The binder covers a surface built from helix, strand and loop on a polymerase beta nucleotidyltransferase domain-containing protein from the Parcubacteria group. A target helix exposes isoleucine and aromatic side chains, the adjoining strands and loops add further nonpolar residues, and a cluster of aspartates makes one part of the site acidic. The binder is a helical minibinder of 77 residues.

Target sequence: MFMTETLKKIADTAKPILEKYGVSYAGVFGSHARGDARPDSDVDILVSLGKKPFSIWDFIGFKNELSDNLKKPVDLVSDKAINPYFRDYIFRDLKTIYGTR

Starting binder sequence: MSVDERVRELIEKIENARSPSEEQRNALELIEILGKEKVRELASEKASEIFQEPYTPEGWEKMLEALKEIGEKFLRR

Predicted starting complex, target first:
């Protein structure tokens, strides 16, 4: 898998937080995955939640912690909650940063 | 922008979302603005259960419907 310098930084910064929240997989999609992100672009991240219970409030806290540490807005999507109409968009450019699908 | 105007805007953006990240972002922002206490206060009994376990495609859709109802109740308070 080819990874840009920006994706490498995202992956390295996110890993401790991804481990803390116990996710089994994380990938970047959207503009950062394509390499055409603007400086103010959101980082689009798909995650597979682990077996641990995870309230919507935990999910929001997780998103905010990622955003705080990445110093960028984060759009966080759970693989279990993908609207079917958007599935192709996410998986077309998905670049793995943590774990396996 | 007032809280009410932002809530109204977010409901519209969720309904008109053109990408999964846009829908997710605006939904989570609306939940954050309303807060746990207001969501609990305004949610119907059925809606309260959905916010506990929304992590299926069906659960997510039901949560979005409930969130719209809660937002509208908030605007009518």

All structures and effects described here come from a structure prediction model, and binding has not been measured. Each candidate is made from, and compared with, the template, meaning the best design up to that point.

The first candidate combines I31W and P54V. Binder I31, in helix 2, lies against target W57 and I60, while loop residue P54 grazes target I56. The pair is predicted to bind far worse and is dropped. No reliable complex emerges; tryptophan may be too bulky here, or the loop may need its proline, but the effects cannot be separated.

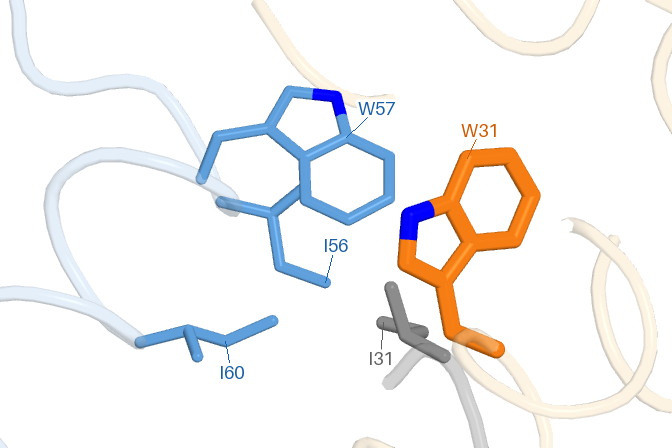
Binder I31W near target I56, W57 and I60, with the old side chain gray, the new one orange and target residues blue. The close-ups each come from a single predicted structure, whose polar contacts are dashed; the text follows the consensus of the predictions, so the two can differ.

E53N removes the charge from a binder loop residue that has no lasting contact with the target. Predicted affinity is essentially unchanged, and the template stays. The asparagine only brushes target F54, apparently too little to matter on its own.

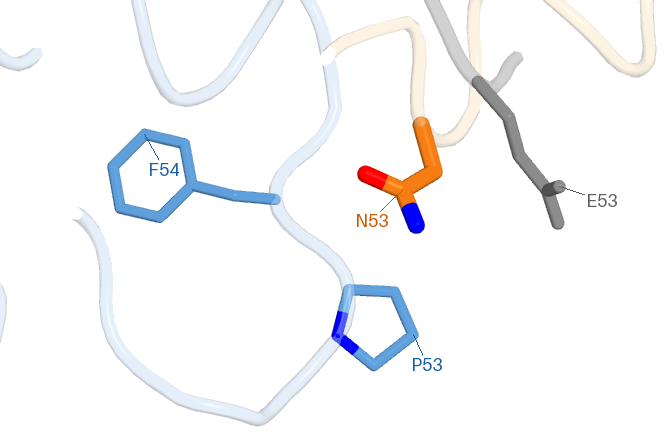
Binder E53N beside target P53 and F54.

E32M replaces a helix 2 glutamate that rests on target I60 and hydrogen bonds to target N64. This substitution is expected to reduce affinity and is not kept. The model cannot place the binder with confidence, but a plausible cost is the hydrogen bond, which methionine is poorly equipped to replace.

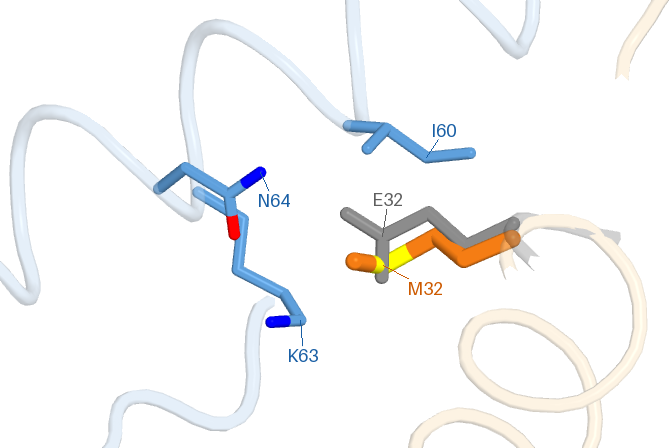
Binder E32M with target I60, K63 and N64.

S21N and T56L come together. Binder S21, in helix 2, hydrogen bonds to target D44 and sits against D75, whereas loop residue T56 skims target K80 and A81. The candidate comes out far behind in the prediction and is set aside. Its binding geometry is uncertain, so no contacts show which substitution is responsible.

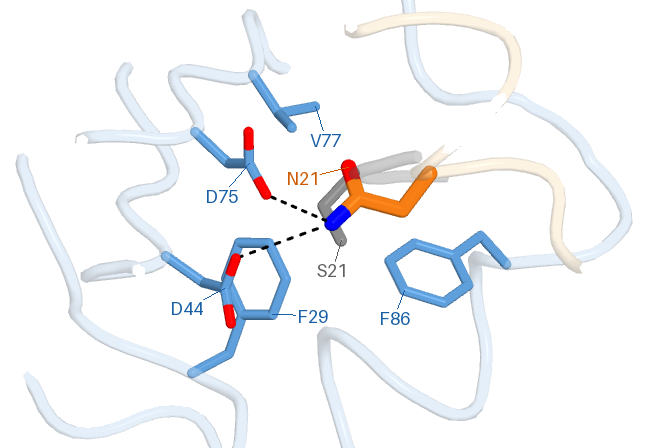
Binder S21N among target F29, D44, D75, V77 and F86.

E53N returns alongside Y55F. While binder E53 is largely free of the target, Y55 in the same loop lies against target L49, F54, S55, I56 and F59 and hydrogen bonds to the backbone of F54 and S55. The pair is expected to enhance affinity and becomes the template. Binder F55 keeps the nonpolar partners and reaches target S78, while N53 meets target P53 and bonds to the backbone of F54. Since E53N alone is neutral, Y55F appears decisive, at least in its company. This mostly hydrophobic patch may prefer a ring with no hydroxyl to desolvate.

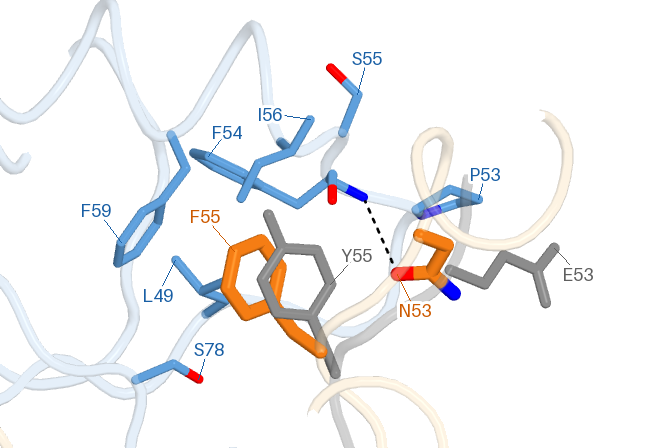
Binder Y55F and E53N with target L49, P53, F54, S55, I56, F59 and S78.

R25F and F55N change the helix 2 arginine that forms salt bridges with target D42 and D75, and the ring seated among target L49, F54, I56, F59 and S78. Predicted binding is worse, so the template stands. Binder F25 hardly reaches target D75, and N55 touches target L49 and K80 and hydrogen bonds to S78. Lost charge pairing and lost hydrophobic burial could both contribute.

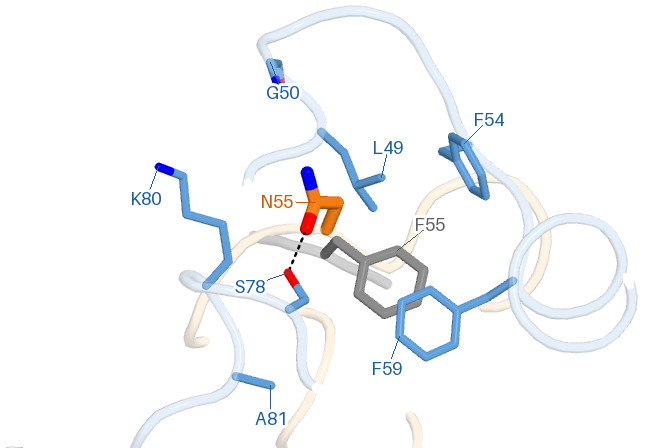
Binder F55N near target L49, F54, F59, S78 and K80.

Q52Y alters a helix 4 residue in glancing contact with target P53, F54, S55 and W57, while F55L puts an aliphatic side chain in the ring's hydrophobic patch. The prediction is about level with the template, which is retained. Binder L55 holds only target F54 and F59, and Y52 settles against target W57. Leucine may be adequate, or the tyrosine may offset its shorter reach.

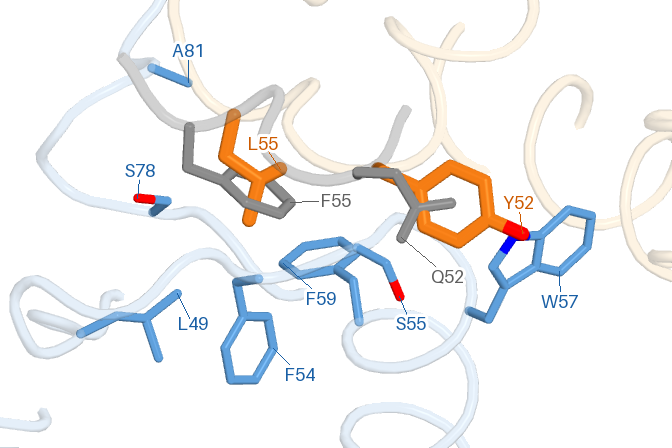
Binder F55L and Q52Y with target L49, F54, W57, F59 and S78.

F55L is next paired with P20I, at a helix 2 proline that contacts target F86 and I90. This candidate comes out behind in the prediction and is not adopted. Binder I20 lies against target V77 and F86, L55 meets target F54, F59 and S78, and binder N53 loses its bond to the target backbone. The branched isoleucine may fit poorly, although the absence of Y52 could also expose a cost of leucine.

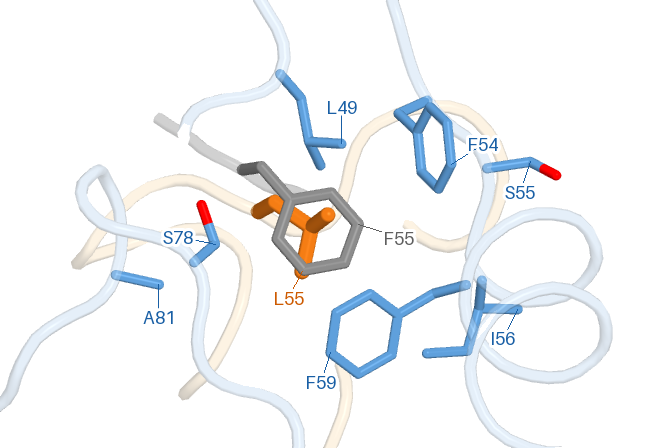
Binder F55L among target L49, F54, I56, F59 and S78.

S19L and P20A change the entry to helix 2, where binder S19 grazes target F86 and P20 rests on target F86 and I90. The candidate is predicted to bind far better, and both substitutions enter the template. Binder L19 contacts target D88, while A20 lies against target I82 and F86 and hydrogen bonds through its backbone to D88. Alanine has the backbone NH that proline lacks, which may explain that bond, but neither substitution is tested alone. Binder S21 also trades target D44 and D75 for F29, suggesting a local reseating.

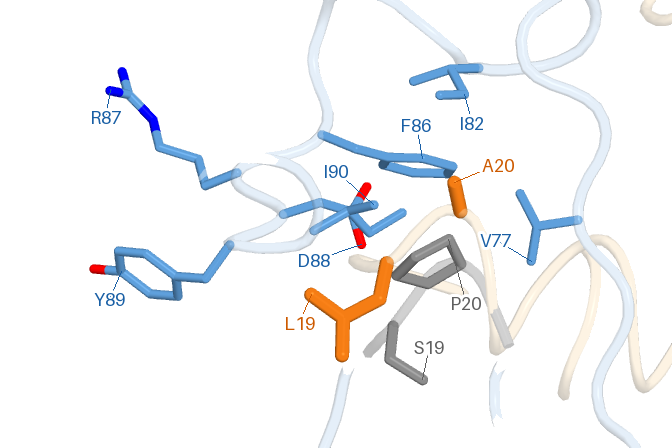
Binder P20A and S19L with target V77, I82, F86, D88 and I90.

N53L acts on the binder loop asparagine that touches target P53. A large reduction in affinity is expected, and N53 stays. The complex is too uncertain to inspect. Because glutamate and asparagine are both tolerated earlier, this loop position may favor a polar side chain.

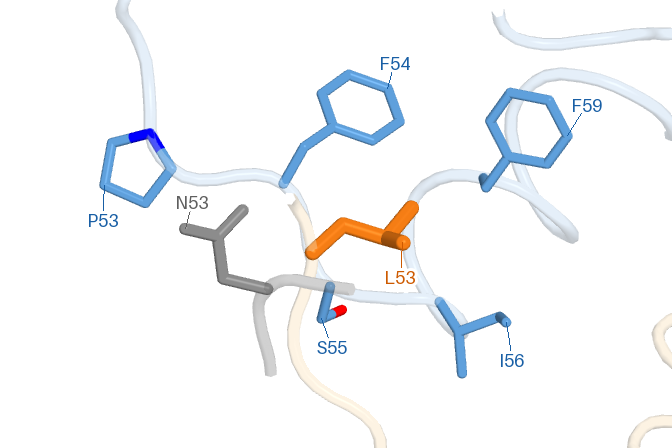
Binder N53L beside target P53, F54, S55, I56 and F59.

Q24D and R25E make neighboring helix 2 positions acidic. Binder Q24 contacts target V77 and A81 and bonds to the backbone of S78 and A81; binder R25 pairs with target D75. The prediction puts this candidate far behind, and it is discarded. Binder D24 disengages, while E25 sits near the carboxylates of target D42 and D75. Repulsion in place of attraction is a likely cause, alongside the lost hydrogen bonds.

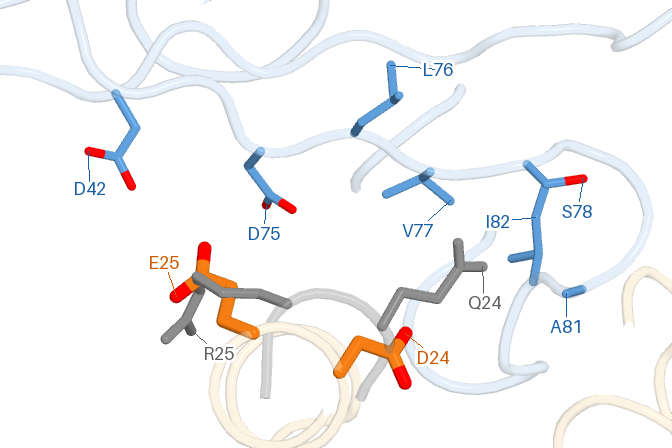
Binder Q24D and R25E facing target D42, D75, V77, S78 and A81.

R18S and L19Y lie in the loop before helix 2, where binder R18 brushes target F86 and L19 contacts target D88. Together they are predicted to bind much worse, leaving the template unchanged. Binder S18 has no consistent partner, and Y19 lies on target F86 instead of D88. That shift may be costly, as may removing a positive charge near a partly acidic site.

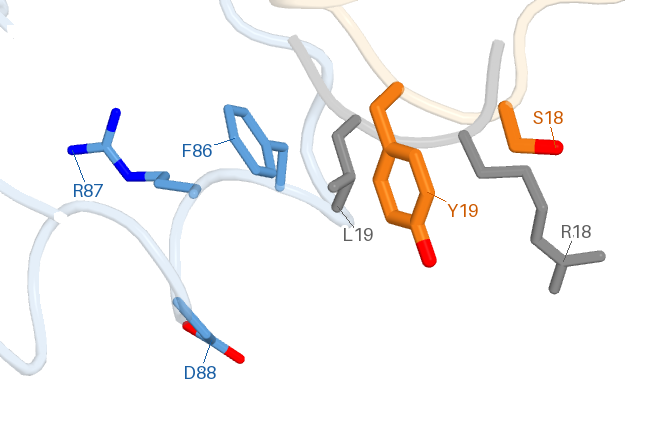
Binder L19Y and R18S near target F86, R87 and D88.

In the same loop, A17I and R18G replace residues that only skim target F86. The pair is expected to reduce affinity sharply and is not carried forward. Neither new residue engages the target, but such marginal contacts hardly explain the result. A flexible glycine beside a branched isoleucine might alter the approach to helix 2.

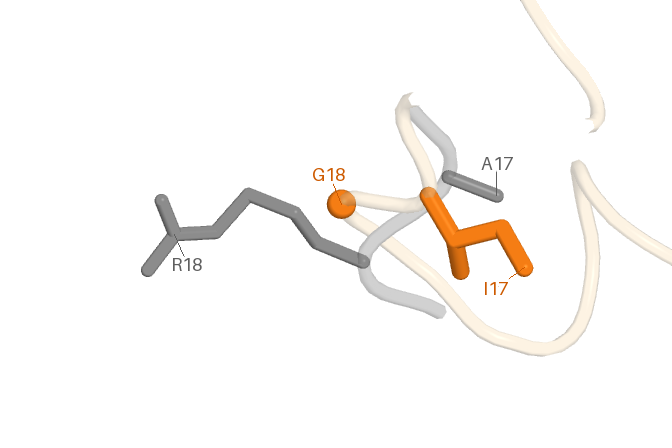
Binder R18G and A17I, with the old binder laid onto the new pose and no target residue close enough to draw.

L28A shortens a helix 2 leucine nestled among target I56, F59, I60 and K63, and F55Y restores the hydroxyl to the ring beside target L49, F54, I56, F59 and S78. This combination falls far behind in the prediction and is dropped. Binder A28 reaches only target I60, probably leaving a gap. Binder Y55 bonds to the backbone of target S55 but loses I56, and the earlier comparison with phenylalanine suggests that it shares the cost.

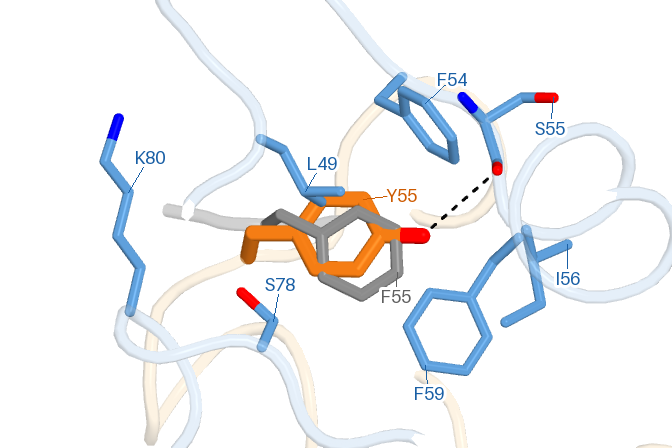
Binder F55Y with target L49, F54, S55, I56, F59 and S78.

R18S, at the fringe of target F86, now accompanies M63V, at a helix 5 methionine that touches target I56. Much weaker binding is predicted, and neither is kept. Binder S18 grazes target F86 and R87, while both V63 and binder F55 lose contact with target I56. Poorer coverage of that isoleucine is a possible cause, though the arginine is again missing too.

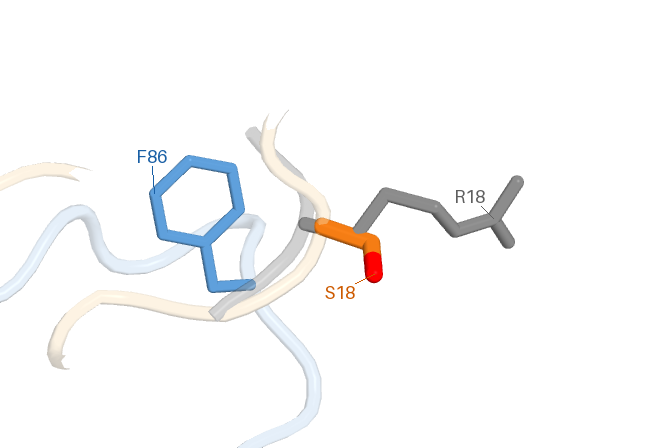
Binder R18S beside target F86.

A20D and Q24F enlarge two helix 2 residues: the alanine that meets target I82, F86 and D88, and the glutamine bonded to the backbone of target S78 and A81. The candidate is predicted to bind far worse, and the template holds. Yet binder D20 touches target I82, N83 and F86 and bonds to the N83 backbone, while F24 spreads over target F59, L76, V77, S78 and A81. These contacts may not repay the burial of a charge and the loss of the glutamine's hydrogen bonds.

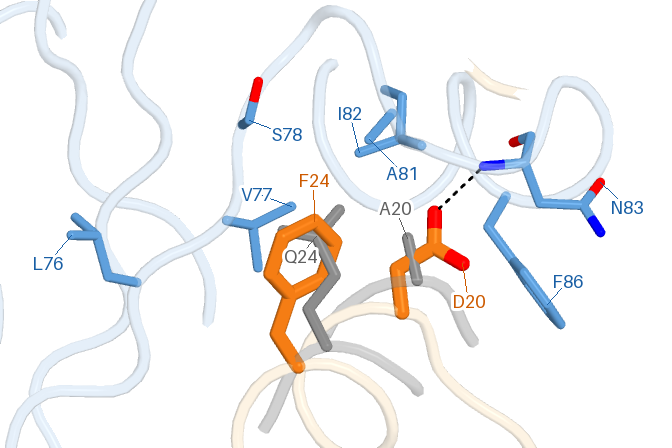
Binder Q24F and A20D with target L76, V77, S78, A81, I82, N83 and F86.

R18D reverses the charge that brushes target F86, and K36S shortens a helix 3 lysine lying on target W57. Affinity is expected to drop steeply, so both are left out. The new residues keep the same partners, and the direct contacts explain little. Every candidate lacking binder R18 has fared badly, which suggests an electrostatic or structural role, although another substitution is always present.

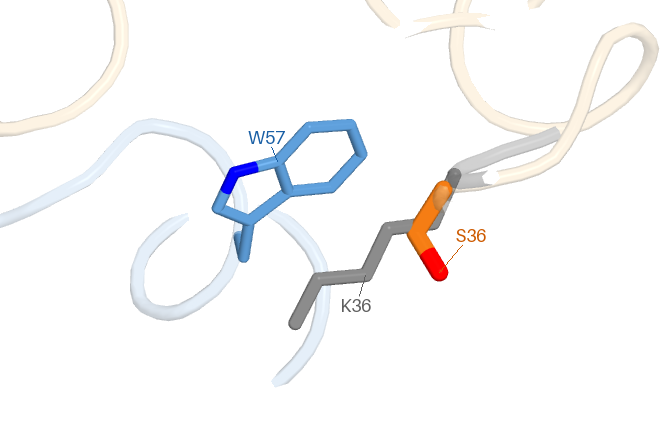
Binder K36S beside target W57.

Q24S alone shortens the glutamine that contacts target V77 and A81 and bonds to the backbone of S78 and A81. It comes out ahead in the prediction and becomes the template. Binder S24 hydrogen bonds to the backbone of target L76, binder A20 moves from target I82 to V77, and binder R25 regains its salt bridge with target D42. A small, neutral, polar side chain may let helix 2 settle against the strand while still satisfying its backbone.

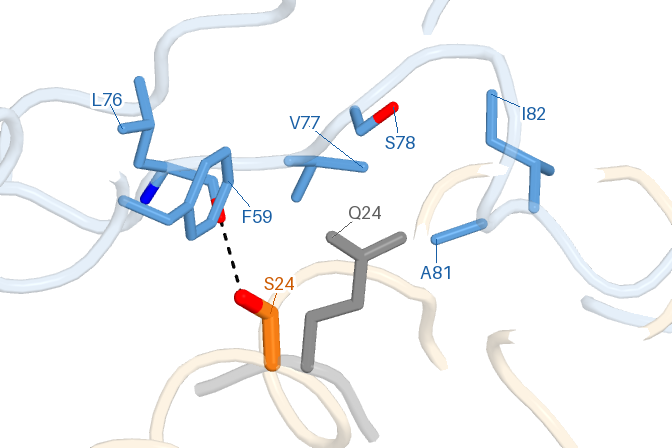
Binder Q24S with target F59, L76, V77, S78, A81 and I82.

L28W and V39L add bulk where binder L28 meets target I56, F59, I60 and K63, and where V39, in helix 3, meets target W57. The pair is predicted to bind far worse and is not retained. Binder L39 keeps its partner, but W28 loses target K63, and the bonds from binder R25 to target D42 and from binder E32 to target N64 disappear. The extra volume may push helix 2 out of position.

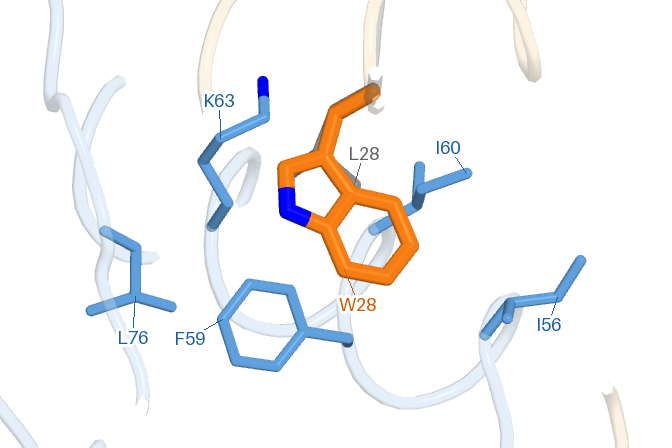
Binder L28W among target I56, F59, I60, K63 and L76.

The best design overall carries S19L, P20A, Q24S, E53N and Y55F. It has a confidently modelled interface and is predicted to bind far better than the starting binder.

Final binder sequence: MSVDERVRELIEKIENARLASEESRNALELIEILGKEKVRELASEKASEIFQNPFTPEGWEKMLEALKEIGEKFLRR

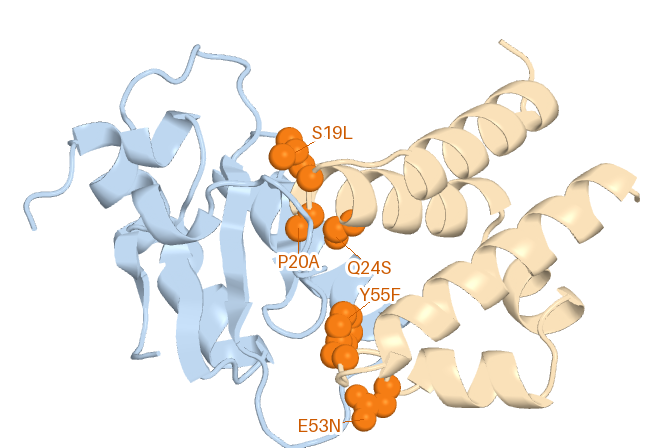
The final complex, with the target pale blue, the binder pale orange and side chains that differ from the start as orange spheres.

The predictions favor a binder that covers the target's nonpolar helix with closely fitted side chains. Binder L28 and I31 lie over target I56 and I60, while binder F55 occupies the patch formed by target L49, F54 and F59. Phenylalanine is preferred there to tyrosine, and leucine is tolerated in one pairing. Around this core, the favored binder has alanine at 20 with leucine at 19, a small neutral hydrogen-bonding residue at 24, a positive charge at 25 facing target D42 and D75, and glutamate at 32 beside target K63 and N64. It also keeps position 53 polar and retains R18.

The clearest things to avoid, supported by single substitutions, are nonpolar replacements at binder positions 32 and 53. With less certainty, because they come from paired changes, the predictions also disfavor acidic residues at 18, 20, 24 and 25, tryptophan at 28 or 31, phenylalanine at 24, and shortening of the hydrophobic residues at 28 and 63.